# Reading side-chain swaps in an antibody against a TRAM domain protein

The target is a TRAM domain-containing protein from Verrucomicrobiota. Its binding site spans several strands and neighbouring loops, mixing exposed backbone with hydrophobic and charged side chains.

Target sequence: MQRPKVDDQLTLLTDTGKAEALCAEVLDDPAVEDGIILKVLARGSFERGQQCWIEDEDGSKIGATVKGVEPKQTIDTEVTLSAVLPSE

Starting antibody Fv: VH: QVQLVQSGAEVKKPGASVKVSCKASGYTFTAFDINWVRQAPGQGLEWMGWIFPSDGDTNYAQKVQGRVTMTADTSTSTAYMDLRSLRSDDTAVYYCARVTLTDDPGNPGFKIVWGQGTTVTVSS VL: DIVMTQTPLSLSVTPGQPASISCKSSQSYVDSDGNTLLYWYLQKPGQPPQLLIYEVSNRDSGVPDRFSGSGSGTDFTLKISRVEAEDVGIYYCMQLYLGIFTFGQGTKVEIK

In silico complex, binder last:
Amino acid sequence: MQRPKVDDQLTLLTDTGKAEALCAEVLDDPAVEDGIILKVLARGSFERGQQCWIEDEDGSKIGATVKGVEPKQTIDTEVTLSAVLPSE
Amino acid sequence: QVQLVQSGAEVKKPGASVKVSCKASGYTFTAFDINWVRQAPGQGLEWMGWIFPSDGDTNYAQKVQGRVTMTADTSTSTAYMDLRSLRSDDTAVYYCARVTLTDDPGNPGFKIVWGQGTTVTVSS
Amino acid sequence: DIVMTQTPLSLSVTPGQPASISCKSSQSYVDSDGNTLLYWYLQKPGQPPQLLIYEVSNRDSGVPDRFSGSGSGTDFTLKISRVEAEDVGIYYCMQLYLGIFTFGQGTKVEIK
């Protein structure tokens, strides 16, 4: 999976199921080798410490950990993810 | 290959502390939780909590809250579980474990990799 | 808080006969496709748990096809179509939910 960009449509696969997600922010994470921090807007139940897959529209997947959960509106939740990009 | 290798058996007296180590390899240690699970003799498995290594964030099971400290050393890819004020009912095998994200075409999944276990015996 | 309840807690089986183990979750989940990440493990003495079934019904690599898992909602079942001597041990169901592992009490399977 290539580095996500703002406004990318993503799917989160977690231990509670699938959730459609909109990429809102992408940052490098210098504490994690090949690491990024993503903020996404998604619907569903999320909790800090969940392990998940992030899937792009092509079906490529990367591993991630839920680091933060902030309700924005009654429908949307901002989910902060620590993720690892594949090596080239 | 994801591997978790734990420290050796411990014998402790009531009131002491124990620190079990779990050395991880085969994945990006800093990006994924390490879980701790224990099993008393003749009993079932009990989740104790997780640690996220890059920032030290933790979530502890209520039963051990206040007596456990989980830490990680990112320079050695090693997680630690420190259990204090030991009681005889803390006698157990202690496992570290990691949820592994596997890439199965059309059916992505979650599996758990376990360490070999560390026996802790608490007796007078 | 989730409680996973296994029945029976002990099972004595004649070799070659079927066995069935029930696992019930105290709560059902509504914010997904109704699927629970439900796992079955076999633990032999002195060993860590060995995965048999992941995500309700998927056999792990190398697990014989005499093992099958099924269920939905709060009710899940592990079946062994023909119990063999190597199947002896303690079977655990486990649910992964919101980053937490919750285990059943275990079912001891013995050959009589």
């Amino acid at each position: 999976m290539q580095r996500p960009k703002v406004d990318d449509q993503l799917t989160l696969l977690t231990d509670t199921g699938k959730a459609e997600a909109l990429c809102a922010e992408v940052l490098d994470d210098p504490a994690v080798e090949d690491g990024i921090i993503l903020k996404v807007l998604a619907r569903g139940s999320f909790e800090r410490g969940q392990q998940c897959w992030i899937e792009d529209e092509d079906g490529s997947k990367i591993g991630a950990t839920v680091k933060g959960v902030e309700p924005k509106q009654t429908i949307d939740t901002e989910v902060t993810l620590s993720a690892v990009l594949p090596s080239e | 290959q994801v591997q978790l290798v734990q420290s050796g058996a411990e014998v402790k007296k009531p009131g002491a502390s124990v620190k079990v180590s779990c050395k991880a390899s085969g994945y990006t240690f800093t990006a994924f939780d390490i879980n701790w699970v224990r099993q008393a003799p003749g009993q079932g498995l009990e989740w104790m909590g997780w640690i996220f290594p890059s920032d030290g964030d933790t979530n502890y099971a209520q039963k051990v809250q206040g007596r456990v400290t989980m830490t990680a050393d990112t320079s050695t890819s090693t997680a630690y579980m420190d259990l204090r004020s030991l009681r005889s009912d803390d006698t157990a095998v202690y496992y570290c474990a990691r949820v592994t994200l596997t890439d199965d075409p059309g059916n992505p999944g979650f599996k758990i990799v376990w360490g070999q276990g560390t026996t802790v015996t608490v007796s007078s | 808080d989730i409680v996973m309840t296994q029945t029976p807690l002990s099972l004595s089986v004649t070799p070659g006969q079927p066995a069935s183990i029930s696992c019930k979750s105290s709560q059902s989940y509504v914010d997904s496709d109704g699927n629970t990440l439900l796992y079955w493990y076999l633990q032999k003495p002195g060993q860590p748990p060995q995965l048999l079934i992941y995500e309700v019904s998927n056999r792990d690599s190398g697990v014989p096809d005499r093992f099958s898992g099924s269920g939905s909602g709060t009710d899940f079942t592990l079946k062994i179509s023909r119990v063999e001597a190597e199947d002896v041990g303690i079977y655990y169901c486990m649910q992964l939910y919101l980053g937490i592992f919750t285990f059943g009490q275990g079912t001891k399977v013995e050959i009589k």

Antibody residues are marked HC (heavy chain) or LC (light chain) and numbered sequentially along each chain; unmarked residues are the target's. All structures and binding effects are computed estimates, untested by experiment. Each round is compared with the reference, the best design so far.

## HC F110I

Can isoleucine replace this CDR-H3 phenylalanine?

Result: Predicted affinity falls sharply. The ring of HC F110 rests against T14, Q51, C52 and W53. The isoleucine variant cannot be placed reliably, so its contacts are unknown, but a branched chain probably covers this patch less well.

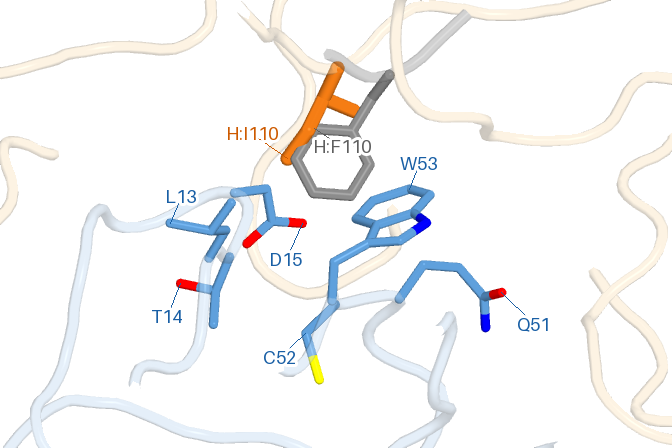
HC F110I near T14, Q51, C52 and W53, with the old side chain gray, the new orange and target residues blue. These views use one predicted model apiece and draw its polar contacts as dashes; the text counts only contacts that most of the models share.

## HC A31P and HC D57S

What follows from proline in CDR-H1 and serine in CDR-H2?

Result: The modelled interaction gets much weaker. HC P31 keeps the backbone hydrogen bond to T65 and adds packing on V32, S82 and V84. However, HC S57 trades salt bridges to R48 and K67 for a hydrogen bond to R48. The HC D55–K67 bridge and HC T58–R48 backbone bond also vanish. Lost charge pairing may outweigh the packing, though neither swap is isolated.

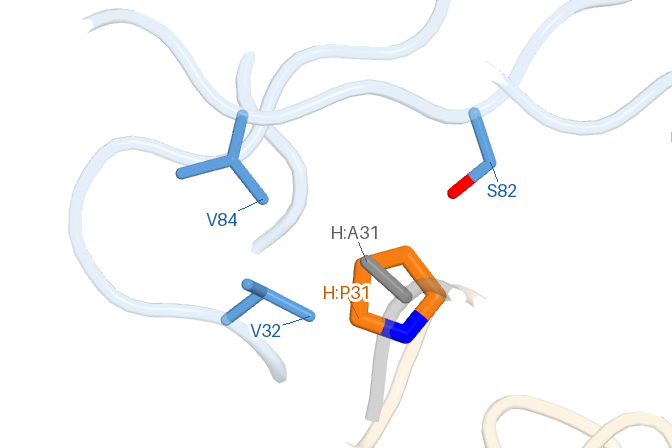
HC A31P beside V32, S82 and V84.

## LC D31N and LC Y97R

How does a more positive light chain fare?

Result: The pair is predicted to improve binding and becomes the reference. In CDR-L1, LC D31 hydrogen-bonds to S45, whereas LC N31 lies against T16 and G17, and LC S32 gains a backbone bond to T16. In CDR-L3, arginine keeps tyrosine's contact with T16. The charge shift may suit a surface bearing D15 and E47, but the swaps share the credit.

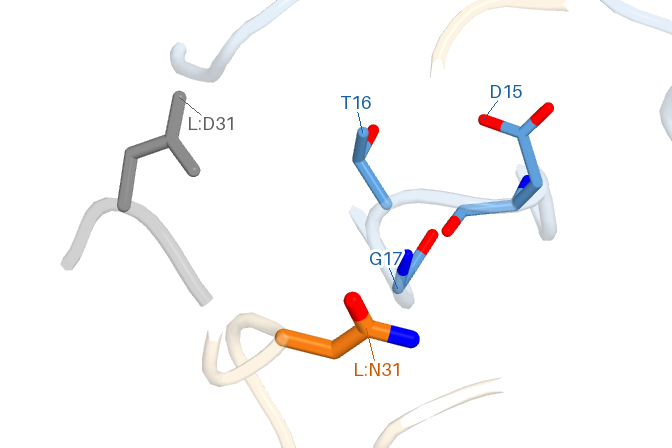
LC D31N near D15, T16 and G17, with the old binder laid onto the new pose.

## HC T30A

What does trimming this CDR-H1 threonine do?

Result: Predicted affinity rises greatly, and the swap joins the reference. Threonine only grazes the target's A31, V32 and E33; alanine grazes the first two. Elsewhere, HC F52 gains packing on S82, HC P108 on W53, and LC N31 bonds to the D15 backbone. The antibody may settle better, though the local contacts do not explain so large a gain.

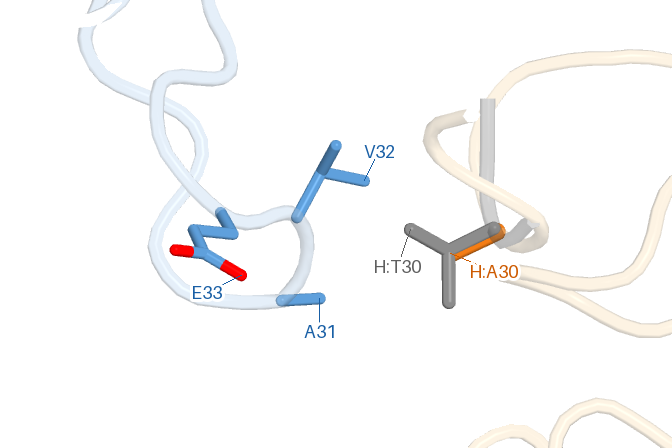
HC T30A beside target A31, V32 and E33.

## HC D33T and LC L37Y

What happens with threonine in CDR-H1 and tyrosine in CDR-L1?

Result: The modelled interaction gets stronger, so both swaps carry forward. HC T33 keeps aspartate's hydrogen bond to Q51 while its packing shifts to G49. LC Y37, like leucine, lies against D15. HC T102 and HC D103 gain contacts with W53, while HC D57 loses its K67 bridge. A neutral partner may suit Q51 better, but either swap could be responsible.

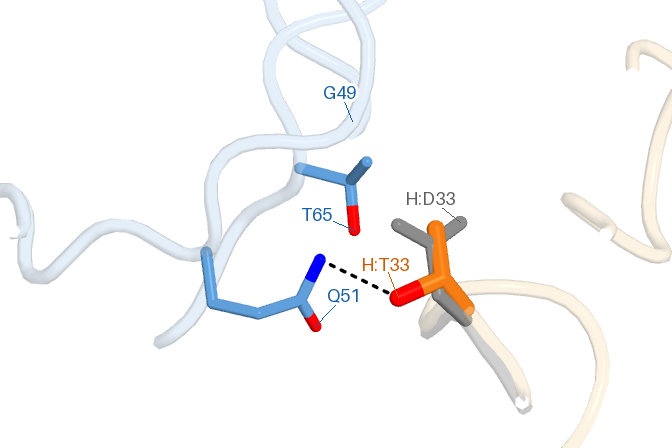
HC D33T near G49, Q51 and T65.

## LC Y37F

Does this tyrosine's hydroxyl matter?

Result: Predicted affinity holds steady, and tyrosine stays. Both rings pack against D15, suggesting that the hydroxyl adds little.

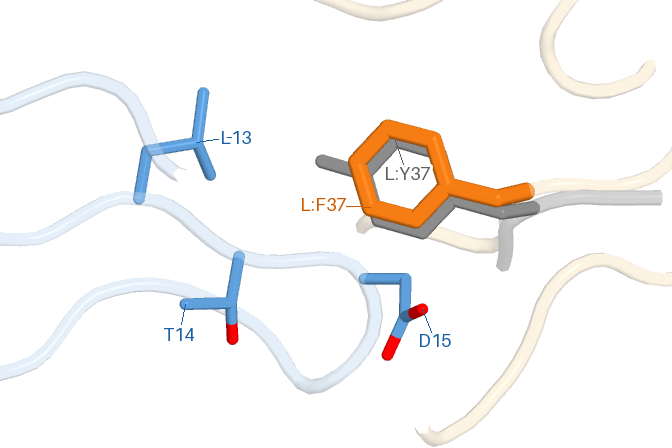
LC Y37F near L13, T14 and D15.

## LC L98R

How does arginine fare at this CDR-L3 position?

Result: The predicted effect is neutral, and leucine remains. Arginine preserves the backbone bond to D15 and the packing on E47, trading contact with T16 for a hydrogen bond to S45. No salt bridge to E47 appears.

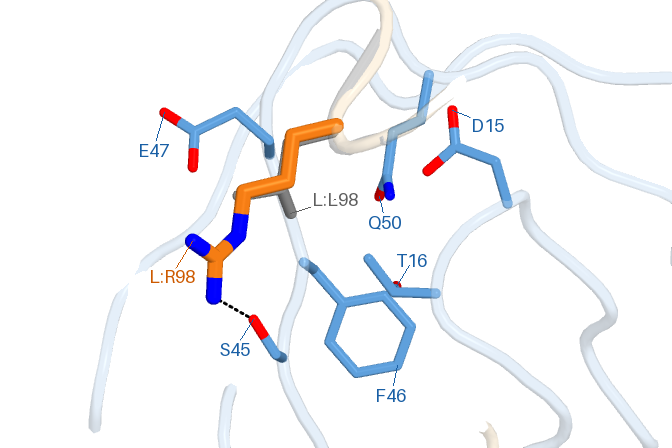
LC L98R among D15, T16, S45 and E47.

## HC F110V

What does valine do in place of the CDR-H3 ring?

Result: The swap is predicted to impair binding and is dropped. Phenylalanine spans L13, T14, Q51, C52 and W53; valine makes no lasting contact. HC P108 and HC G109 lose their contacts with W53, and HC D103 its bridge to K61. Together with the isoleucine variant, this suggests that the ring anchors the loop.

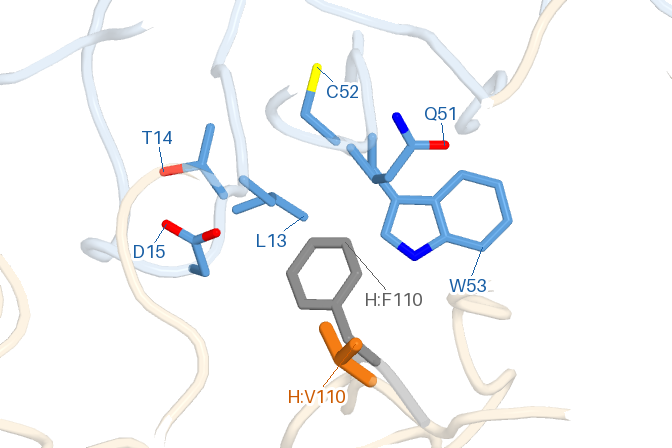
HC F110V facing L13, Q51, C52 and W53.

## HC N59D and LC L98F

What comes of an acid in CDR-H2 and a ring in CDR-L3?

Result: The modelled interaction is about as strong, so neither is kept. HC D59, like asparagine, only brushes R48, although HC D57 regains its K67 bridge. LC F98 retains leucine's contacts and adds S45 and F46, with no net benefit for the pair.

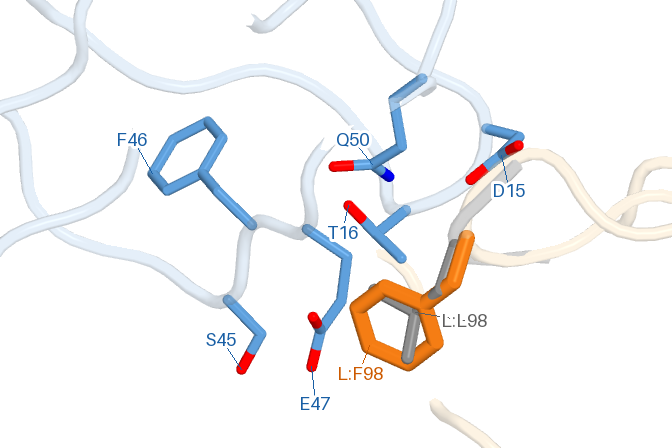
LC L98F near T16, S45, F46 and E47.

## HC G109A and LC L98F

What if that ring accompanies alanine in CDR-H3?

Result: Predicted affinity is essentially unchanged, as is the reference. LC F98 again reaches S45 and F46. HC A109 lacks glycine's backbone bond to W53, and HC T102 loses its own. Gains and losses may cancel, or both may be small.

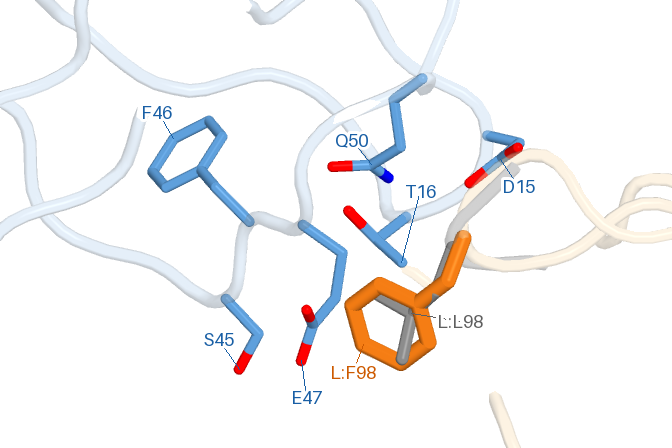
LC L98F beside D15, S45, F46 and E47.

## HC T102L and LC R97D

How do leucine in CDR-H3 and a charge reversal in CDR-L3 fare?

Result: The predicted effect is negligible, and both are set aside. HC L102 loses threonine's backbone bond to W53. LC D97 gives up arginine's packing on T16 and sits near the like-charged D15. The contacts do not explain this tolerance, but positive charge at LC position 97 appears inessential.

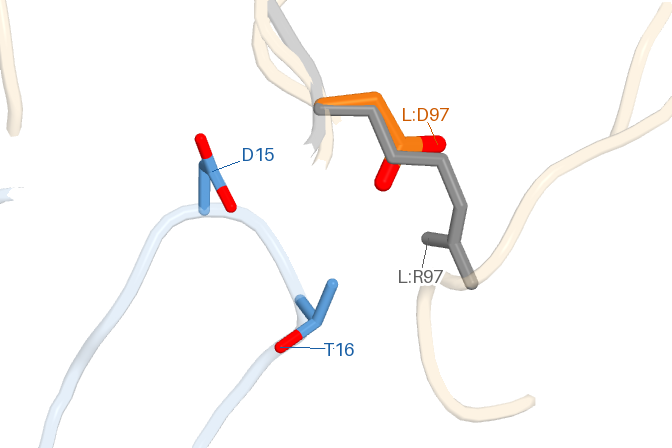
LC R97D near D15 and T16.

## HC G109V

What does valine alone do at this CDR-H3 glycine?

Result: Predicted affinity stays level, and glycine is retained. As with alanine, the backbone bond to W53 disappears, and HC F110 also loses contact with C52. That bond seems dispensable.

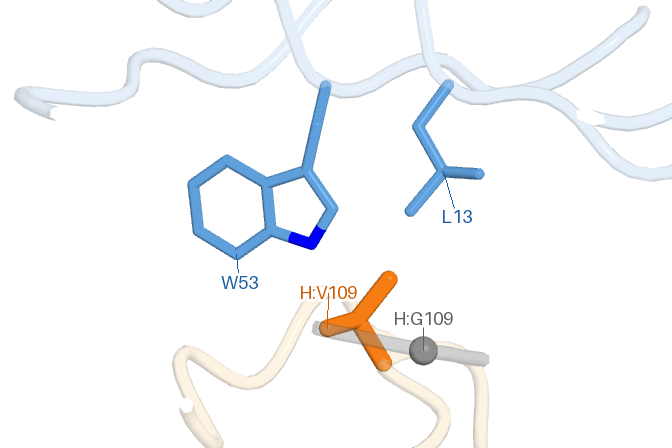
HC G109V beside L13 and W53.

## LC G99K

How does lysine compare with this CDR-L3 glycine?

Result: The predicted effect is strongly negative, and the swap is dropped. Lysine keeps the backbone bond to D15, bridges to E47 and packs on G49 and Q50. Yet HC F32 loses contact with Q51, and HC T58 and HC T102 lose backbone bonds to R48 and W53. The added bulk may push the heavy chain out of position.

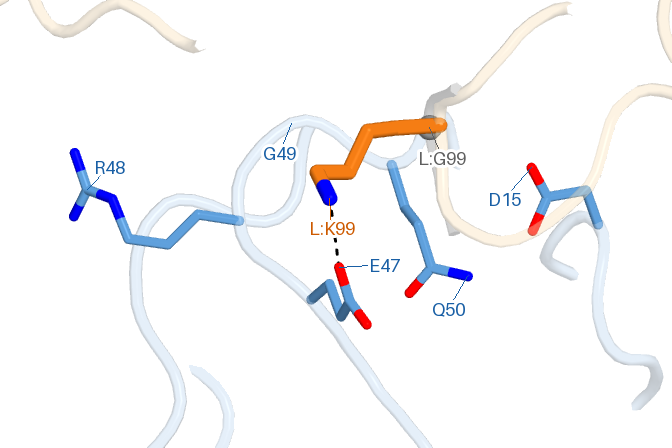
LC G99K among D15, E47, G49 and Q50.

## HC F32Y and HC L101F

What do larger side chains do in CDR-H1 and CDR-H3?

Result: Modelled binding hardly moves, so the reference stands. HC Y32 bonds to the G63 backbone but loses phenylalanine's contacts with Q51 and V84. HC F101 adds Q51 and C52 to leucine's contacts with W53 and G63. Packing seems mostly redistributed.

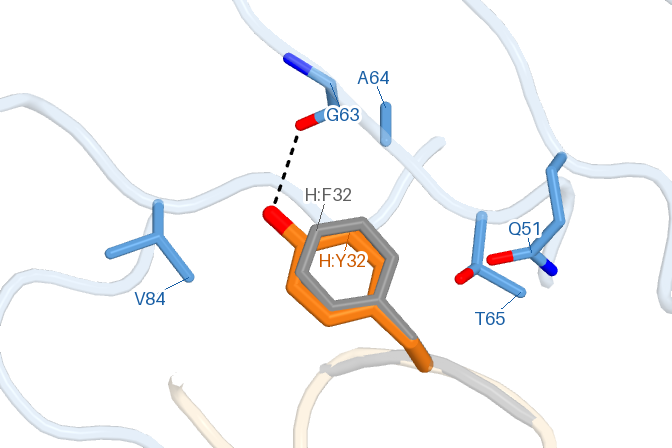
HC F32Y near Q51, G63, A64 and V84.

## HC T28N

What does asparagine do at this CDR-H1 position?

Result: Predicted affinity is much the same, and threonine stays. Both touch V84, and asparagine adds a hydrogen bond to the E33 backbone, which may merely replace one to water.

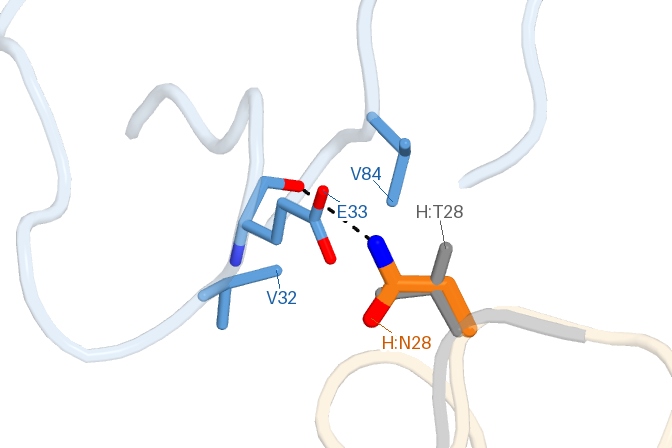
HC T28N near V32, E33 and V84.

## The final design

The best design carries HC T30A, HC D33T, LC D31N, LC L37Y and LC Y97R. Its interface is modelled with confidence, and its predicted binding is far stronger than at the start.

Final sequence: VH: QVQLVQSGAEVKKPGASVKVSCKASGYTFAAFTINWVRQAPGQGLEWMGWIFPSDGDTNYAQKVQGRVTMTADTSTSTAYMDLRSLRSDDTAVYYCARVTLTDDPGNPGFKIVWGQGTTVTVSS VL: DIVMTQTPLSLSVTPGQPASISCKSSQSYVNSDGNTYLYWYLQKPGQPPQLLIYEVSNRDSGVPDRFSGSGSGTDFTLKISRVEAEDVGIYYCMQLRLGIFTFGQGTKVEIK

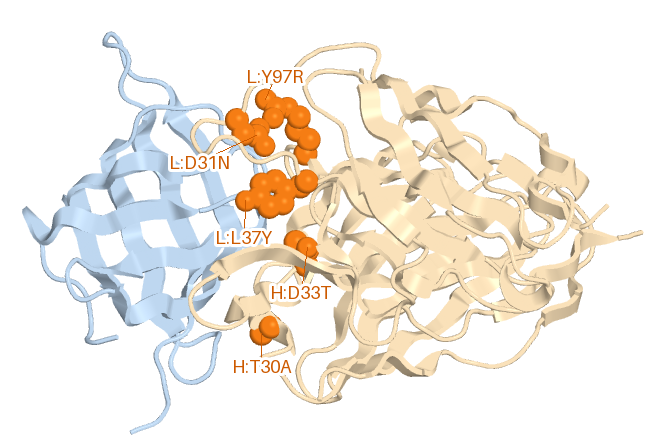
The final complex, with the target pale blue, the binder pale orange and changed side chains as orange spheres.

## What this target wants

The predictions favor a broad aromatic ring at HC F110, over L13, T14 and Q51 through W53, with HC L101 and HC P108 packing nearby. HC F32 covers G63, A64 and V84, while the acids HC D55 and HC D57 pair with K67 and R48. LC L98 and LC G99 hold D15 through their backbones.

Small side chains are favored at HC A30 and LC G99. Neutral polar HC T33 and LC N31, and aromatic LC Y37, are also favored, though each arrived in a pair. HC positions 28 and 109 and LC position 98 tolerate some variety.

The predictions argue against isoleucine or valine at HC position 110, lysine at LC position 99, and HC A31P combined with HC D57S. Extra contacts alone do not ensure higher predicted affinity, especially when others are lost across the interface.